Q: How does an antibody grip a helical surface where aromatic and aliphatic side chains lie among lysines and glutamates? It has to cover the oily parts while leaving the charges water or a partner. The target is a tetratricopeptide repeat protein from Planktothricoides: METFFWRGLIHYQNKNYPQAIEDFTQIIKQDANKGEAYYFRGSAYKKVGKPKLGNQDIKKAAELFPVENI

The starting antibody Fv is: VH: QVQLVQSGAEVKETGESLNISCKVSGNNSYFRWVSWVRQMPGNGLEWMGRIFPSYSLTNYRPSFQGHVTISADKSTSTAYLQWRSLKASDTAMYYCARRRMVDDGDDVVDIPLAIWGQGTMVTVSS VL: EIVMTQSPLTLPVTPGAPASISCRSSQSLLDSSGLNQLDWYLQKPGQSPQLLIYLASNRASGVPDRFSGSGSGTDFTLKISRVEAEDVGVYYCMQSLDGMDFGQGTRLEIK

Structure prediction before any mutation:
Amino acid sequence: METFFWRGLIHYQNKNYPQAIEDFTQIIKQDANKGEAYYFRGSAYKKVGKPKLGNQDIKKAAELFPVENI
Amino acid sequence: QVQLVQSGAEVKETGESLNISCKVSGNNSYFRWVSWVRQMPGNGLEWMGRIFPSYSLTNYRPSFQGHVTISADKSTSTAYLQWRSLKASDTAMYYCARRRMVDDGDDVVDIPLAIWGQGTMVTVSS
Amino acid sequence: EIVMTQSPLTLPVTPGAPASISCRSSQSLLDSSGLNQLDWYLQKPGQSPQLLIYLASNRASGVPDRFSGSGSGTDFTLKISRVEAEDVGVYYCMQSLDGMDFGQGTRLEIK
Repeated sequence: METFFWRGLIHYQNKNYPQAIEDFTQIIKQDANKGEAYYFRGSAYKKVGKPKLGNQDIKKAAELFPVENI
Repeated sequence: QVQLVQSGAEVKETGESLNISCKVSGNNSYFRWVSWVRQMPGNGLEWMGRIFPSYSLTNYRPSFQGHVTISADKSTSTAYLQWRSLKASDTAMYYCARRRMVDDGDDVVDIPLAIWGQGTMVTVSS
Repeated sequence: EIVMTQSPLTLPVTPGAPASISCRSSQSLLDSSGLNQLDWYLQKPGQSPQLLIYLASNRASGVPDRFSGSGSGTDFTLKISRVEAEDVGVYYCMQSLDGMDFGQGTRLEIK
């Protein structure tokens, strides 16, 4: 679990967004409540031009870590 | 309520090292990007870089890469800005700022510099 | 890096009068969701910057409705419908589409 997440973060940092998405998807498959994986996968989806999937993931992350309104 | 509390003002000499801090209070503090912003005397704001404390992921503005180090201690929810050797041109006010997510109905948006610390004045004499 | 250019750099205003600040970017700030990654900040004298407007046109919590933001792509405007003494300070636009870059700031002064 942590190995895929760490690899996904390295891909994200290097702007390898498709590979990051794959790794975060593996983490989510194993732990559907890992808010960080949804946040970073959602962010990566937006970077590759898939904003609907991105918003879905970020909303899930916000459910796991409440979003503070401005 | 999230608060960013920075370490106190510093008066240093050229060539000295320095580590200034930004403690982020509140739940889930370690899960969020924290940025450092420089404001040189009489000048505007300049983003230096950011860190995601849980995993120490950093992004630097290229002009700051190699000149400062951004780090964090997730156990204390504290971000750091570090110099190995200060220059007179490092004299500035330094702010930390944290992102905030906002749900506006159709989107969950990320506001990267939503909450700011009080600033740390660093004065470097030659 | 995205170059952010503000005008004017200094804006003297009579109390009660409207004010308008322009911000231009060297490239479009629209993201893949169609959102403009452009925020406005106010730094009052002796204070930290504070968020005023996010995503070009949304007021942050606690910001009076006399502040409004507009624009899209490369051209953005912050307006104050009726300037008050507490509005004195330096206003910055900032892009967050790719890295983060601030405009040079606009100093609002009361005349």

A: All structures and binding effects here are computed predictions, not measurements. Antibody residues are labelled heavy or light, and the rest belong to the target. Numbering runs sequentially along each chain. Each mutant is compared with the parent sequence, the best design so far.

Q: Light Leu97 in CDR-L3 only grazes target Lys47. What does L97T do?

A: It is predicted to be tolerated. Threonine is just as marginal against Lys47, which suggests that little depends on the leucine side chain. An edit that is merely tolerated is not carried forward.

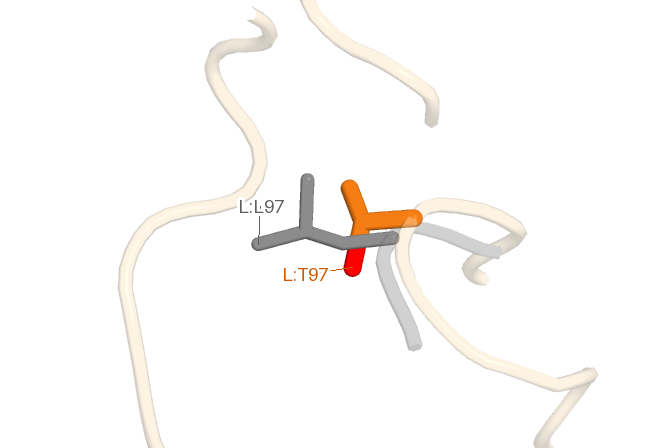
Light L97T, with the old side chain gray and the new one orange; target residues, blue in close-ups, are too distant to appear here. In every panel, a dashed line is a polar contact in that particular model; the text follows the consensus of the predictions, so the two can differ.

Q: Heavy Leu57 in CDR-H2 rests on target Leu9 and Phe40, while light Ser33 brushes Lys46 and Pro51. What about heavy L57Y with light S33D?

A: The pair is predicted to be neutral, so the parent sequence stays. The tyrosine adds packing against Gln13, the aspartate forms a salt bridge with Lys46, and light Asp98 forms another with Lys15. However, heavy Thr58 and Asn59 lose their hydrogen bonds to Gln13, which may cancel the benefit.

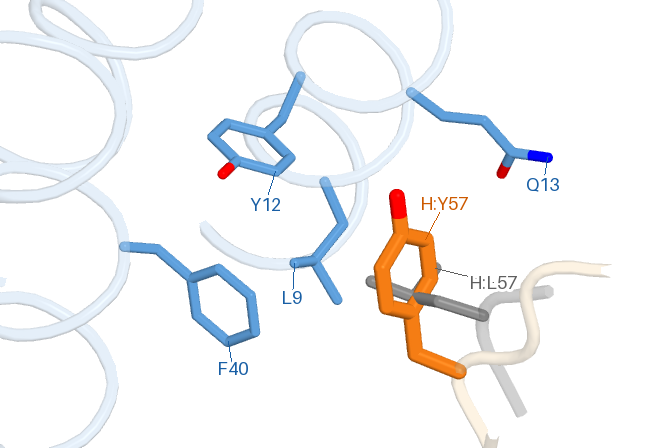
Heavy L57Y, with target Leu9, Tyr12, Gln13 and Phe40.

Q: Heavy Asp107 in CDR-H3 hydrogen-bonds to target Asn55. How does D107I fare?

A: Predicted binding is about the same. Isoleucine lies against Asn55, while heavy Ser29 reaches Pro66 and heavy Val108 reaches Ala62. Packing may make up for the missing hydrogen bond.

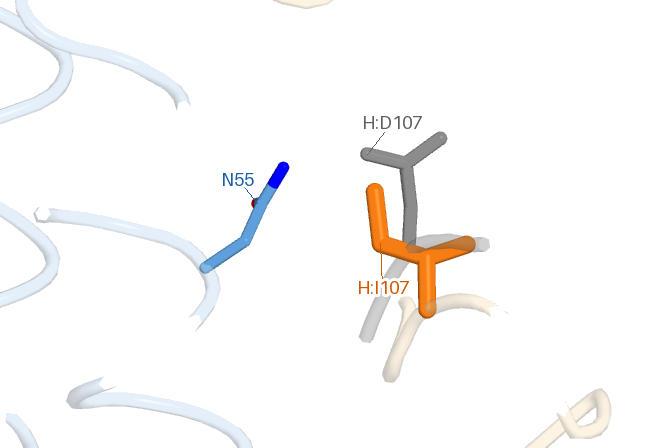
Heavy D107I, with target Asn55.

Q: Heavy Tyr55 in CDR-H2 touches target Phe5, Trp6, Leu9 and Glu36, and hydrogen-bonds to Lys34. What happens with Y55L?

A: It is a predicted gain, and this mutant becomes the parent sequence. Leucine sits against Phe5, Leu9 and Phe40, a nonpolar cluster that may suit a compact, branched side chain better than a phenol. New contacts elsewhere could also help: heavy Met101 meets Ile58, the heavy Val108 backbone bonds to Asn55, and light Asp98 pairs with Lys15.

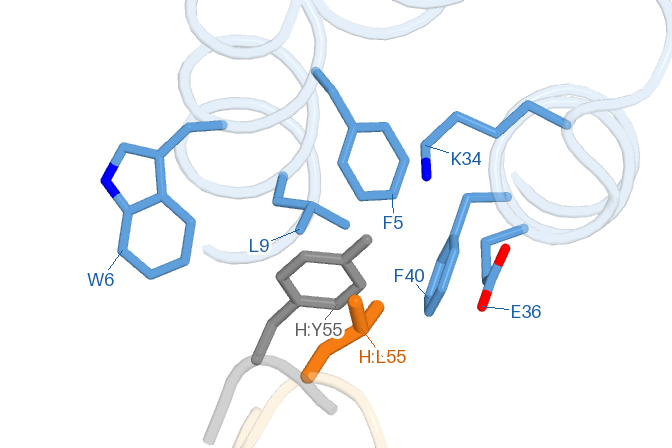
Heavy Y55L, with target Phe5, Trp6, Leu9, Lys34, Glu36 and Phe40.

Q: Heavy Trp33 in CDR-H1 lies against target Tyr39 and Phe40 and hydrogen-bonds to that tyrosine. What about W33V?

A: The predicted loss is large, and tryptophan stays. The mutant cannot be placed reliably on the target, so its contacts are unknown. Valine presumably cannot replace the broad indole surface, and its side chain offers no hydrogen bond.

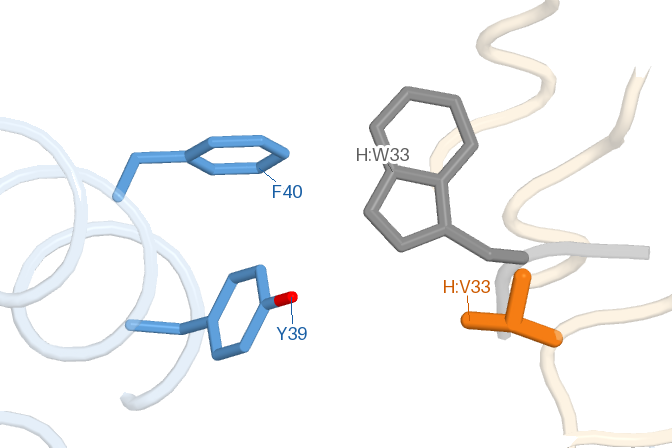
Heavy W33V, with target Tyr39 and Phe40.

Q: Heavy Arg100 in CDR-H3 now skims target Glu68 and Asn69. Does R100A matter?

A: It is predicted to be tolerated, though the pose shifts. Alanine contacts Glu68, heavy Met101 makes a backbone-to-backbone hydrogen bond with it, and heavy Phe52 and Ile111 gain packing. The salt bridge from heavy Arg99 to Glu68 goes, as do contacts with Ile58 and Lys46. It looks like an even trade and is not kept.

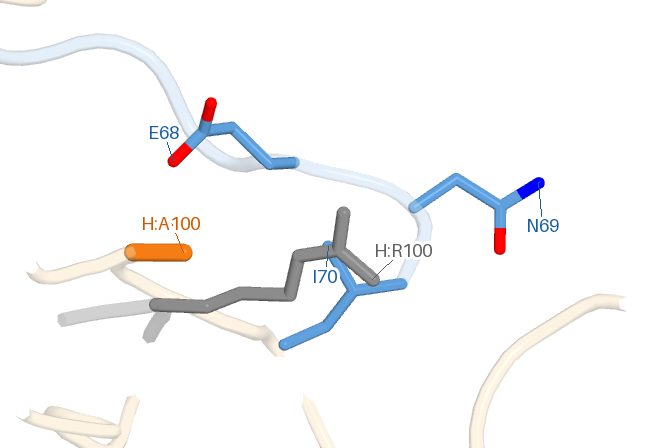
Heavy R100A, with target Glu68, Asn69 and Ile70.

Q: Heavy Tyr30 in CDR-H1 has only a glancing contact with target Phe65. What does Y30K bring?

A: It is predicted to be advantageous and joins the parent sequence. The lysine finds no stable partner, while heavy Arg99 loses its salt bridge to Glu68 and heavy Met101 its packing against Ile58. The contacts do not explain this gain.

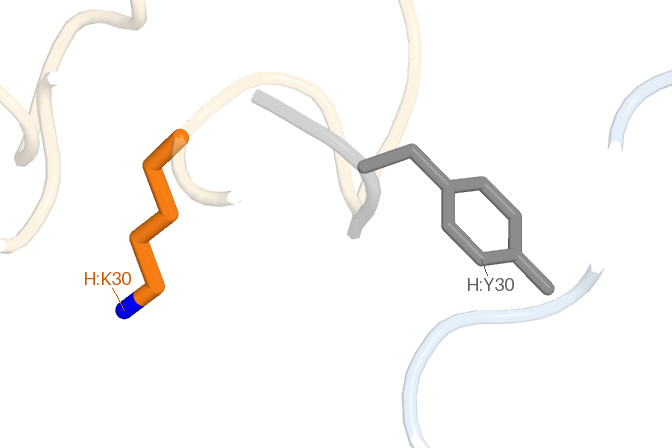
Heavy Y30K, with the old binder laid onto the new pose and no target residue near enough to draw.

Q: Light Ser33 in CDR-L1 sits at the fringe of target Lys46 and Pro51. How about S33N?

A: The edit is predicted to be damaging and is dropped. Asparagine packs against Pro51, which hardly accounts for a loss. Size alone seems an unlikely cause, since the similarly sized aspartate is tolerated in the earlier double mutant.

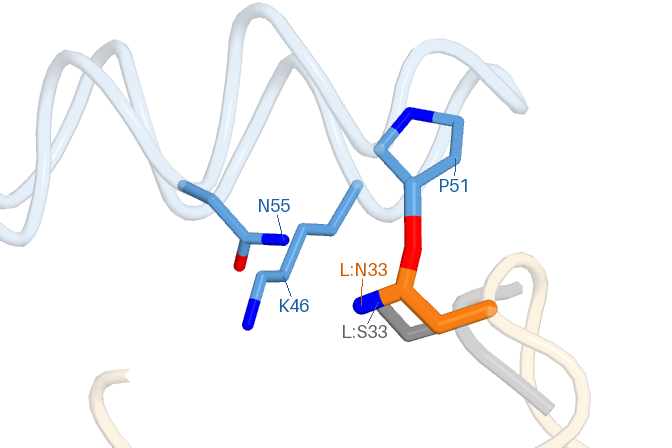
Light S33N, with target Lys46, Pro51 and Asn55.

Q: Heavy Arg32 in CDR-H1 brushes the target loop from Phe65 to Glu68. What follows from R32H?

A: No real change is predicted. Histidine settles against Tyr39 instead, perhaps exchanging loose loop contacts for a ring contact of similar worth.

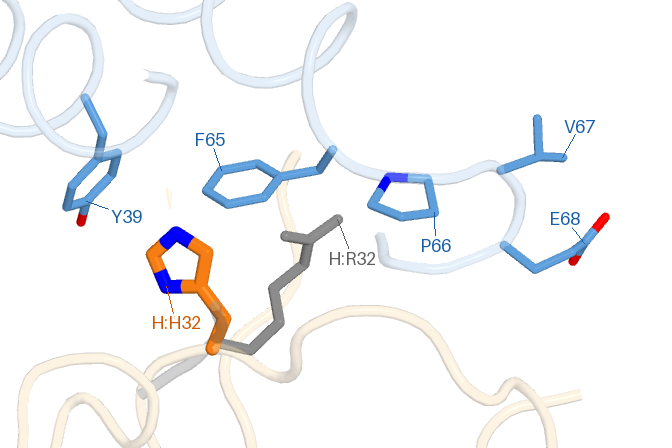
Heavy R32H, with target Tyr39 and Phe65 through Glu68.

Q: Light Asp98 in CDR-L3 is now only just in reach of target Lys15. And D98E?

A: It is predicted to be tolerated, without a gain. The longer glutamate forms salt bridges with Lys15 and Lys47. Such pairs may do little more than repay the cost of taking water away from the charges.

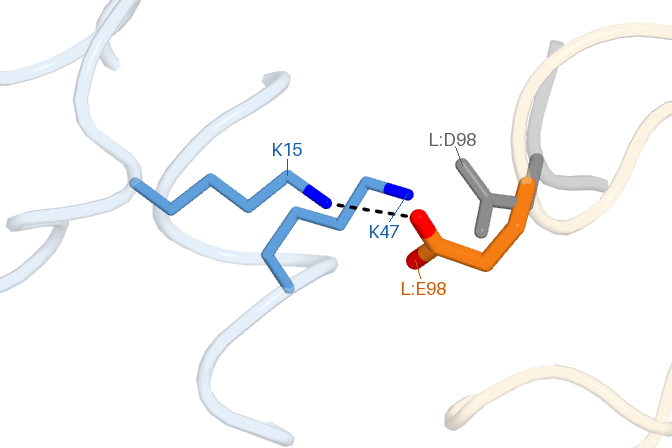
Light D98E, with target Lys15 and Lys47.

Q: Light Ser32 in CDR-L1 hydrogen-bonds to the backbone of target Lys46 and nestles against Gly49. What does S32E do?

A: It gives a predicted loss, so serine remains. Glutamate leans on Lys47 without a salt bridge, and the backbone hydrogen bond is gone. A small hydroxyl can donate to a backbone carbonyl whereas a carboxylate cannot, which may outweigh new packing elsewhere against Pro51, Ile58 and Ile70.

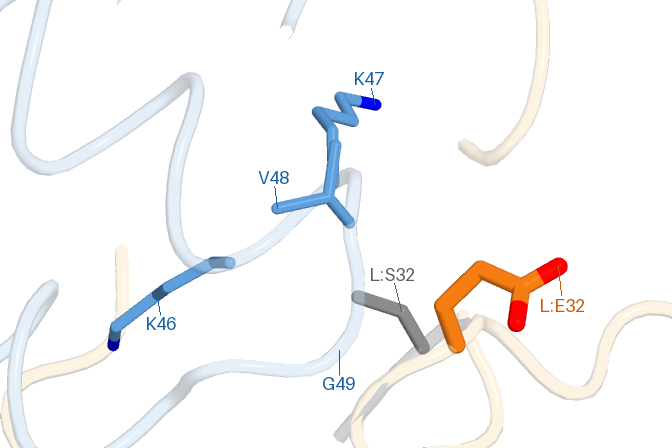
Light S32E, with the old binder laid onto the new pose, beside target Lys46 through Gly49.

Q: Heavy Asp110 in CDR-H3 makes slight contact with target Tyr39 in this parent sequence. What about D110Y?

A: It is predicted to be severely damaging and is discarded. The tyrosine packs against Tyr39 and Ile58, and heavy Arg99 gains a hydrogen bond to Tyr39, so the contacts do not reveal the cause. Possibly the loop needs a small or acidic residue here to hold its shape.

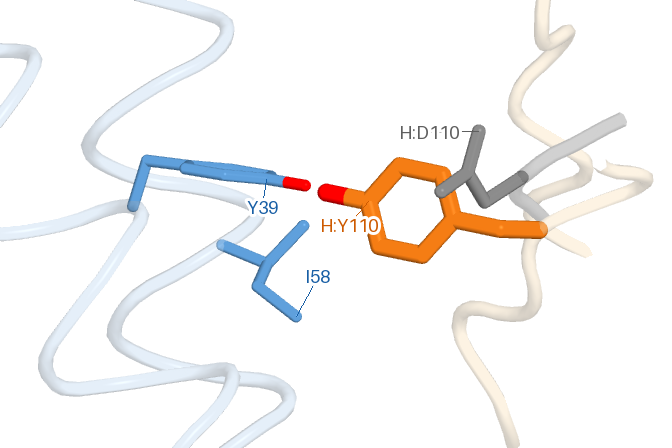
Heavy D110Y, with target Tyr39 and Ile58.

Q: Heavy Phe31 contacts target Glu36 and Phe65, and heavy Leu57 now contacts Gln13 and Phe40. How do F31Y and L57F fare together?

A: They bring a predicted gain, and both enter the parent sequence. Heavy Tyr31 keeps the old partners and adds Pro66, while heavy Phe57 spans Leu9, Tyr12, Gln13 and Phe40. Broader coverage by the rings is a plausible reason, but neither edit can be credited alone.

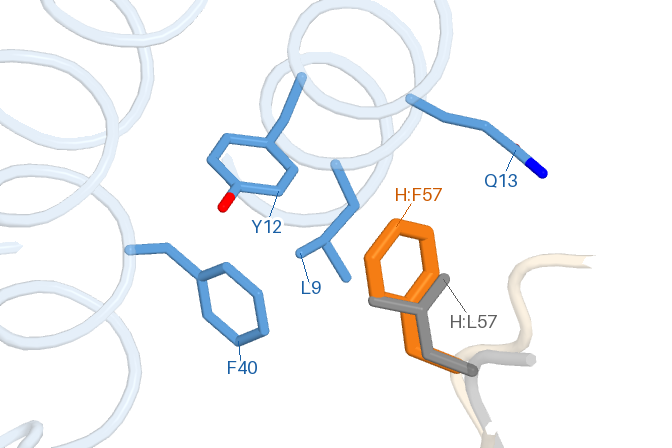
Heavy L57F, with target Leu9, Tyr12, Gln13 and Phe40.

Q: Heavy Asp106 in CDR-H3 grazes target Asn55 and Lys59. What is expected of D106E?

A: The prediction is neutral. The new hydrogen bond to Asn55 comes from the residue's backbone and the charge is unchanged, so the extra side-chain length probably adds little.

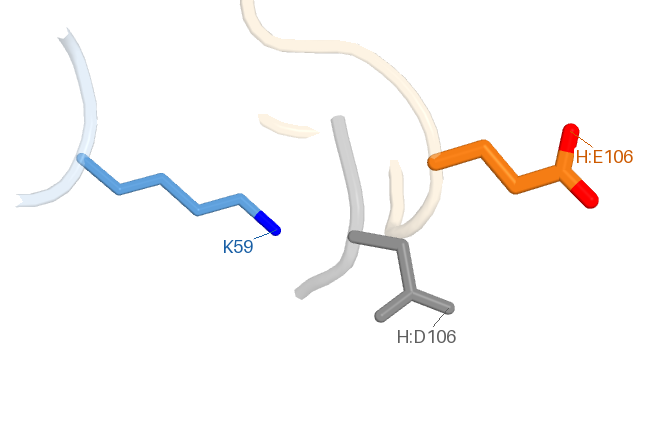
Heavy D106E, with target Lys59.

Q: With heavy Phe57 covering target Leu9, Tyr12, Gln13 and Phe40, and heavy Asp106 still near Asn55 and Lys59, what do F57V and D106Y do?

A: The result is a large predicted loss, and neither is kept. Valine retains Leu9 and Gln13 but misses Tyr12 and Phe40, while the tyrosine scarcely reaches Lys59. Heavy Asn59 regains its bond to Gln13, but heavy Tyr31 loses Pro66 and light Ser32 loses Gly49. Removing the ring is a likely cause, although D106Y may share the blame.

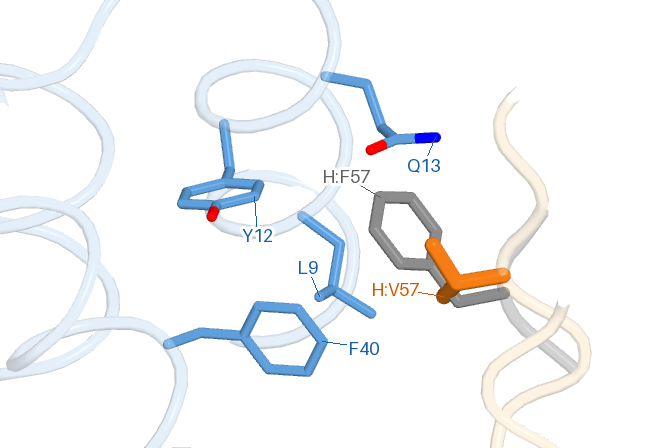
Heavy F57V, with target Leu9, Tyr12, Gln13 and Phe40.

Q: Heavy Arg100 has no lasting target contact in the current parent sequence. How does R100A behave here?

A: Again it is predicted to be tolerated and is not adopted. Alanine just reaches Ile70, and heavy Arg99 packs against Tyr39. The long side chain at heavy position 100 appears dispensable in both backgrounds.

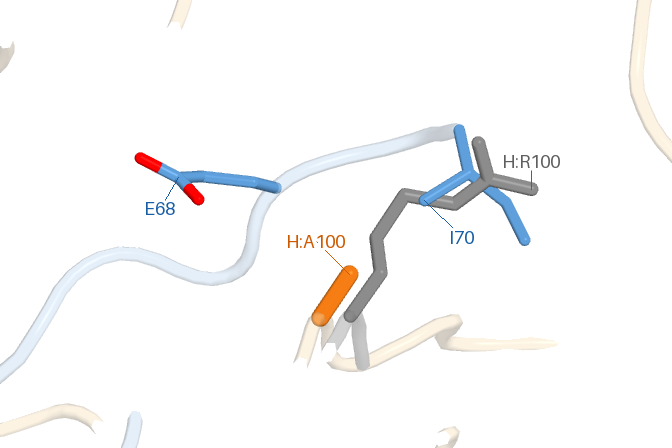
Heavy R100A, with target Glu68 and Ile70.

Q: Its neighbor, heavy Arg99, lightly touches target Tyr39. What about R99N?

A: It is predicted to be advantageous and is carried forward. Asparagine has no persistent target contact, but heavy Val108 gains packing against Ala62. A smaller, neutral residue may let CDR-H3 settle better, though the contacts say little: the same Ala62 contact accompanies the neutral heavy D107I.

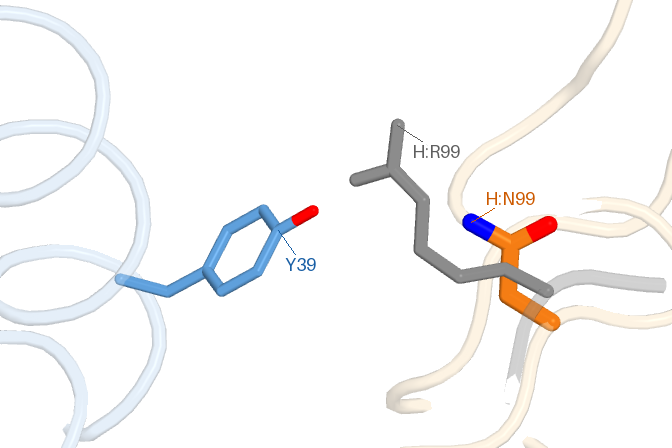
Heavy R99N, with target Tyr39.

Q: Which design is best overall?

A: The one carrying heavy Y30K, F31Y, Y55L, L57F and R99N, with the light chain unchanged. It shows a large predicted gain over the start, and its interface is modelled with confidence: VH: QVQLVQSGAEVKETGESLNISCKVSGNNSKYRWVSWVRQMPGNGLEWMGRIFPSLSFTNYRPSFQGHVTISADKSTSTAYLQWRSLKASDTAMYYCARNRMVDDGDDVVDIPLAIWGQGTMVTVSS VL: EIVMTQSPLTLPVTPGAPASISCRSSQSLLDSSGLNQLDWYLQKPGQSPQLLIYLASNRASGVPDRFSGSGSGTDFTLKISRVEAEDVGVYYCMQSLDGMDFGQGTRLEIK

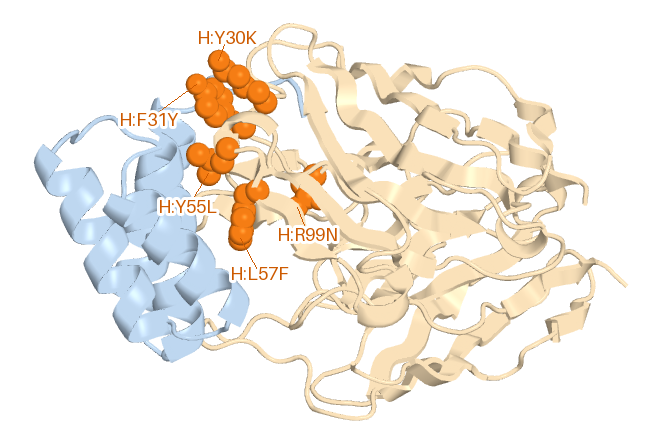
The whole final complex, with the target pale blue, the binder pale orange and the side chains that differ from the start as orange spheres.

Q: What does this target want from a binder?

A: The predictions favor a well-fitted hydrophobic core. Heavy Trp33 and Phe52 cover target Tyr39 and Phe40, and leucine at heavy 55 fits against Phe5, Leu9 and Phe40. Phenylalanine at heavy 57 and tyrosine at heavy 31 are favored as a pair. Heavy Val108 covers Ile58, Lys59 and Ala62, though no edit tests it.

Around that core, they favor small polar residues: serine at light 32 for the Lys46 backbone, and aspartate at heavy 110 beside Tyr39. Lysine at heavy 30 and asparagine at heavy 99 are preferred even without steady target contacts.

They argue against valine at heavy 33, the heavy F57V and D106Y combination, tyrosine at heavy 110, glutamate at light 32 and asparagine at light 33. Mutants that offer new acidic side chains to the target's lysines show no predicted gain, so fit over the nonpolar patch looks like the better place to start.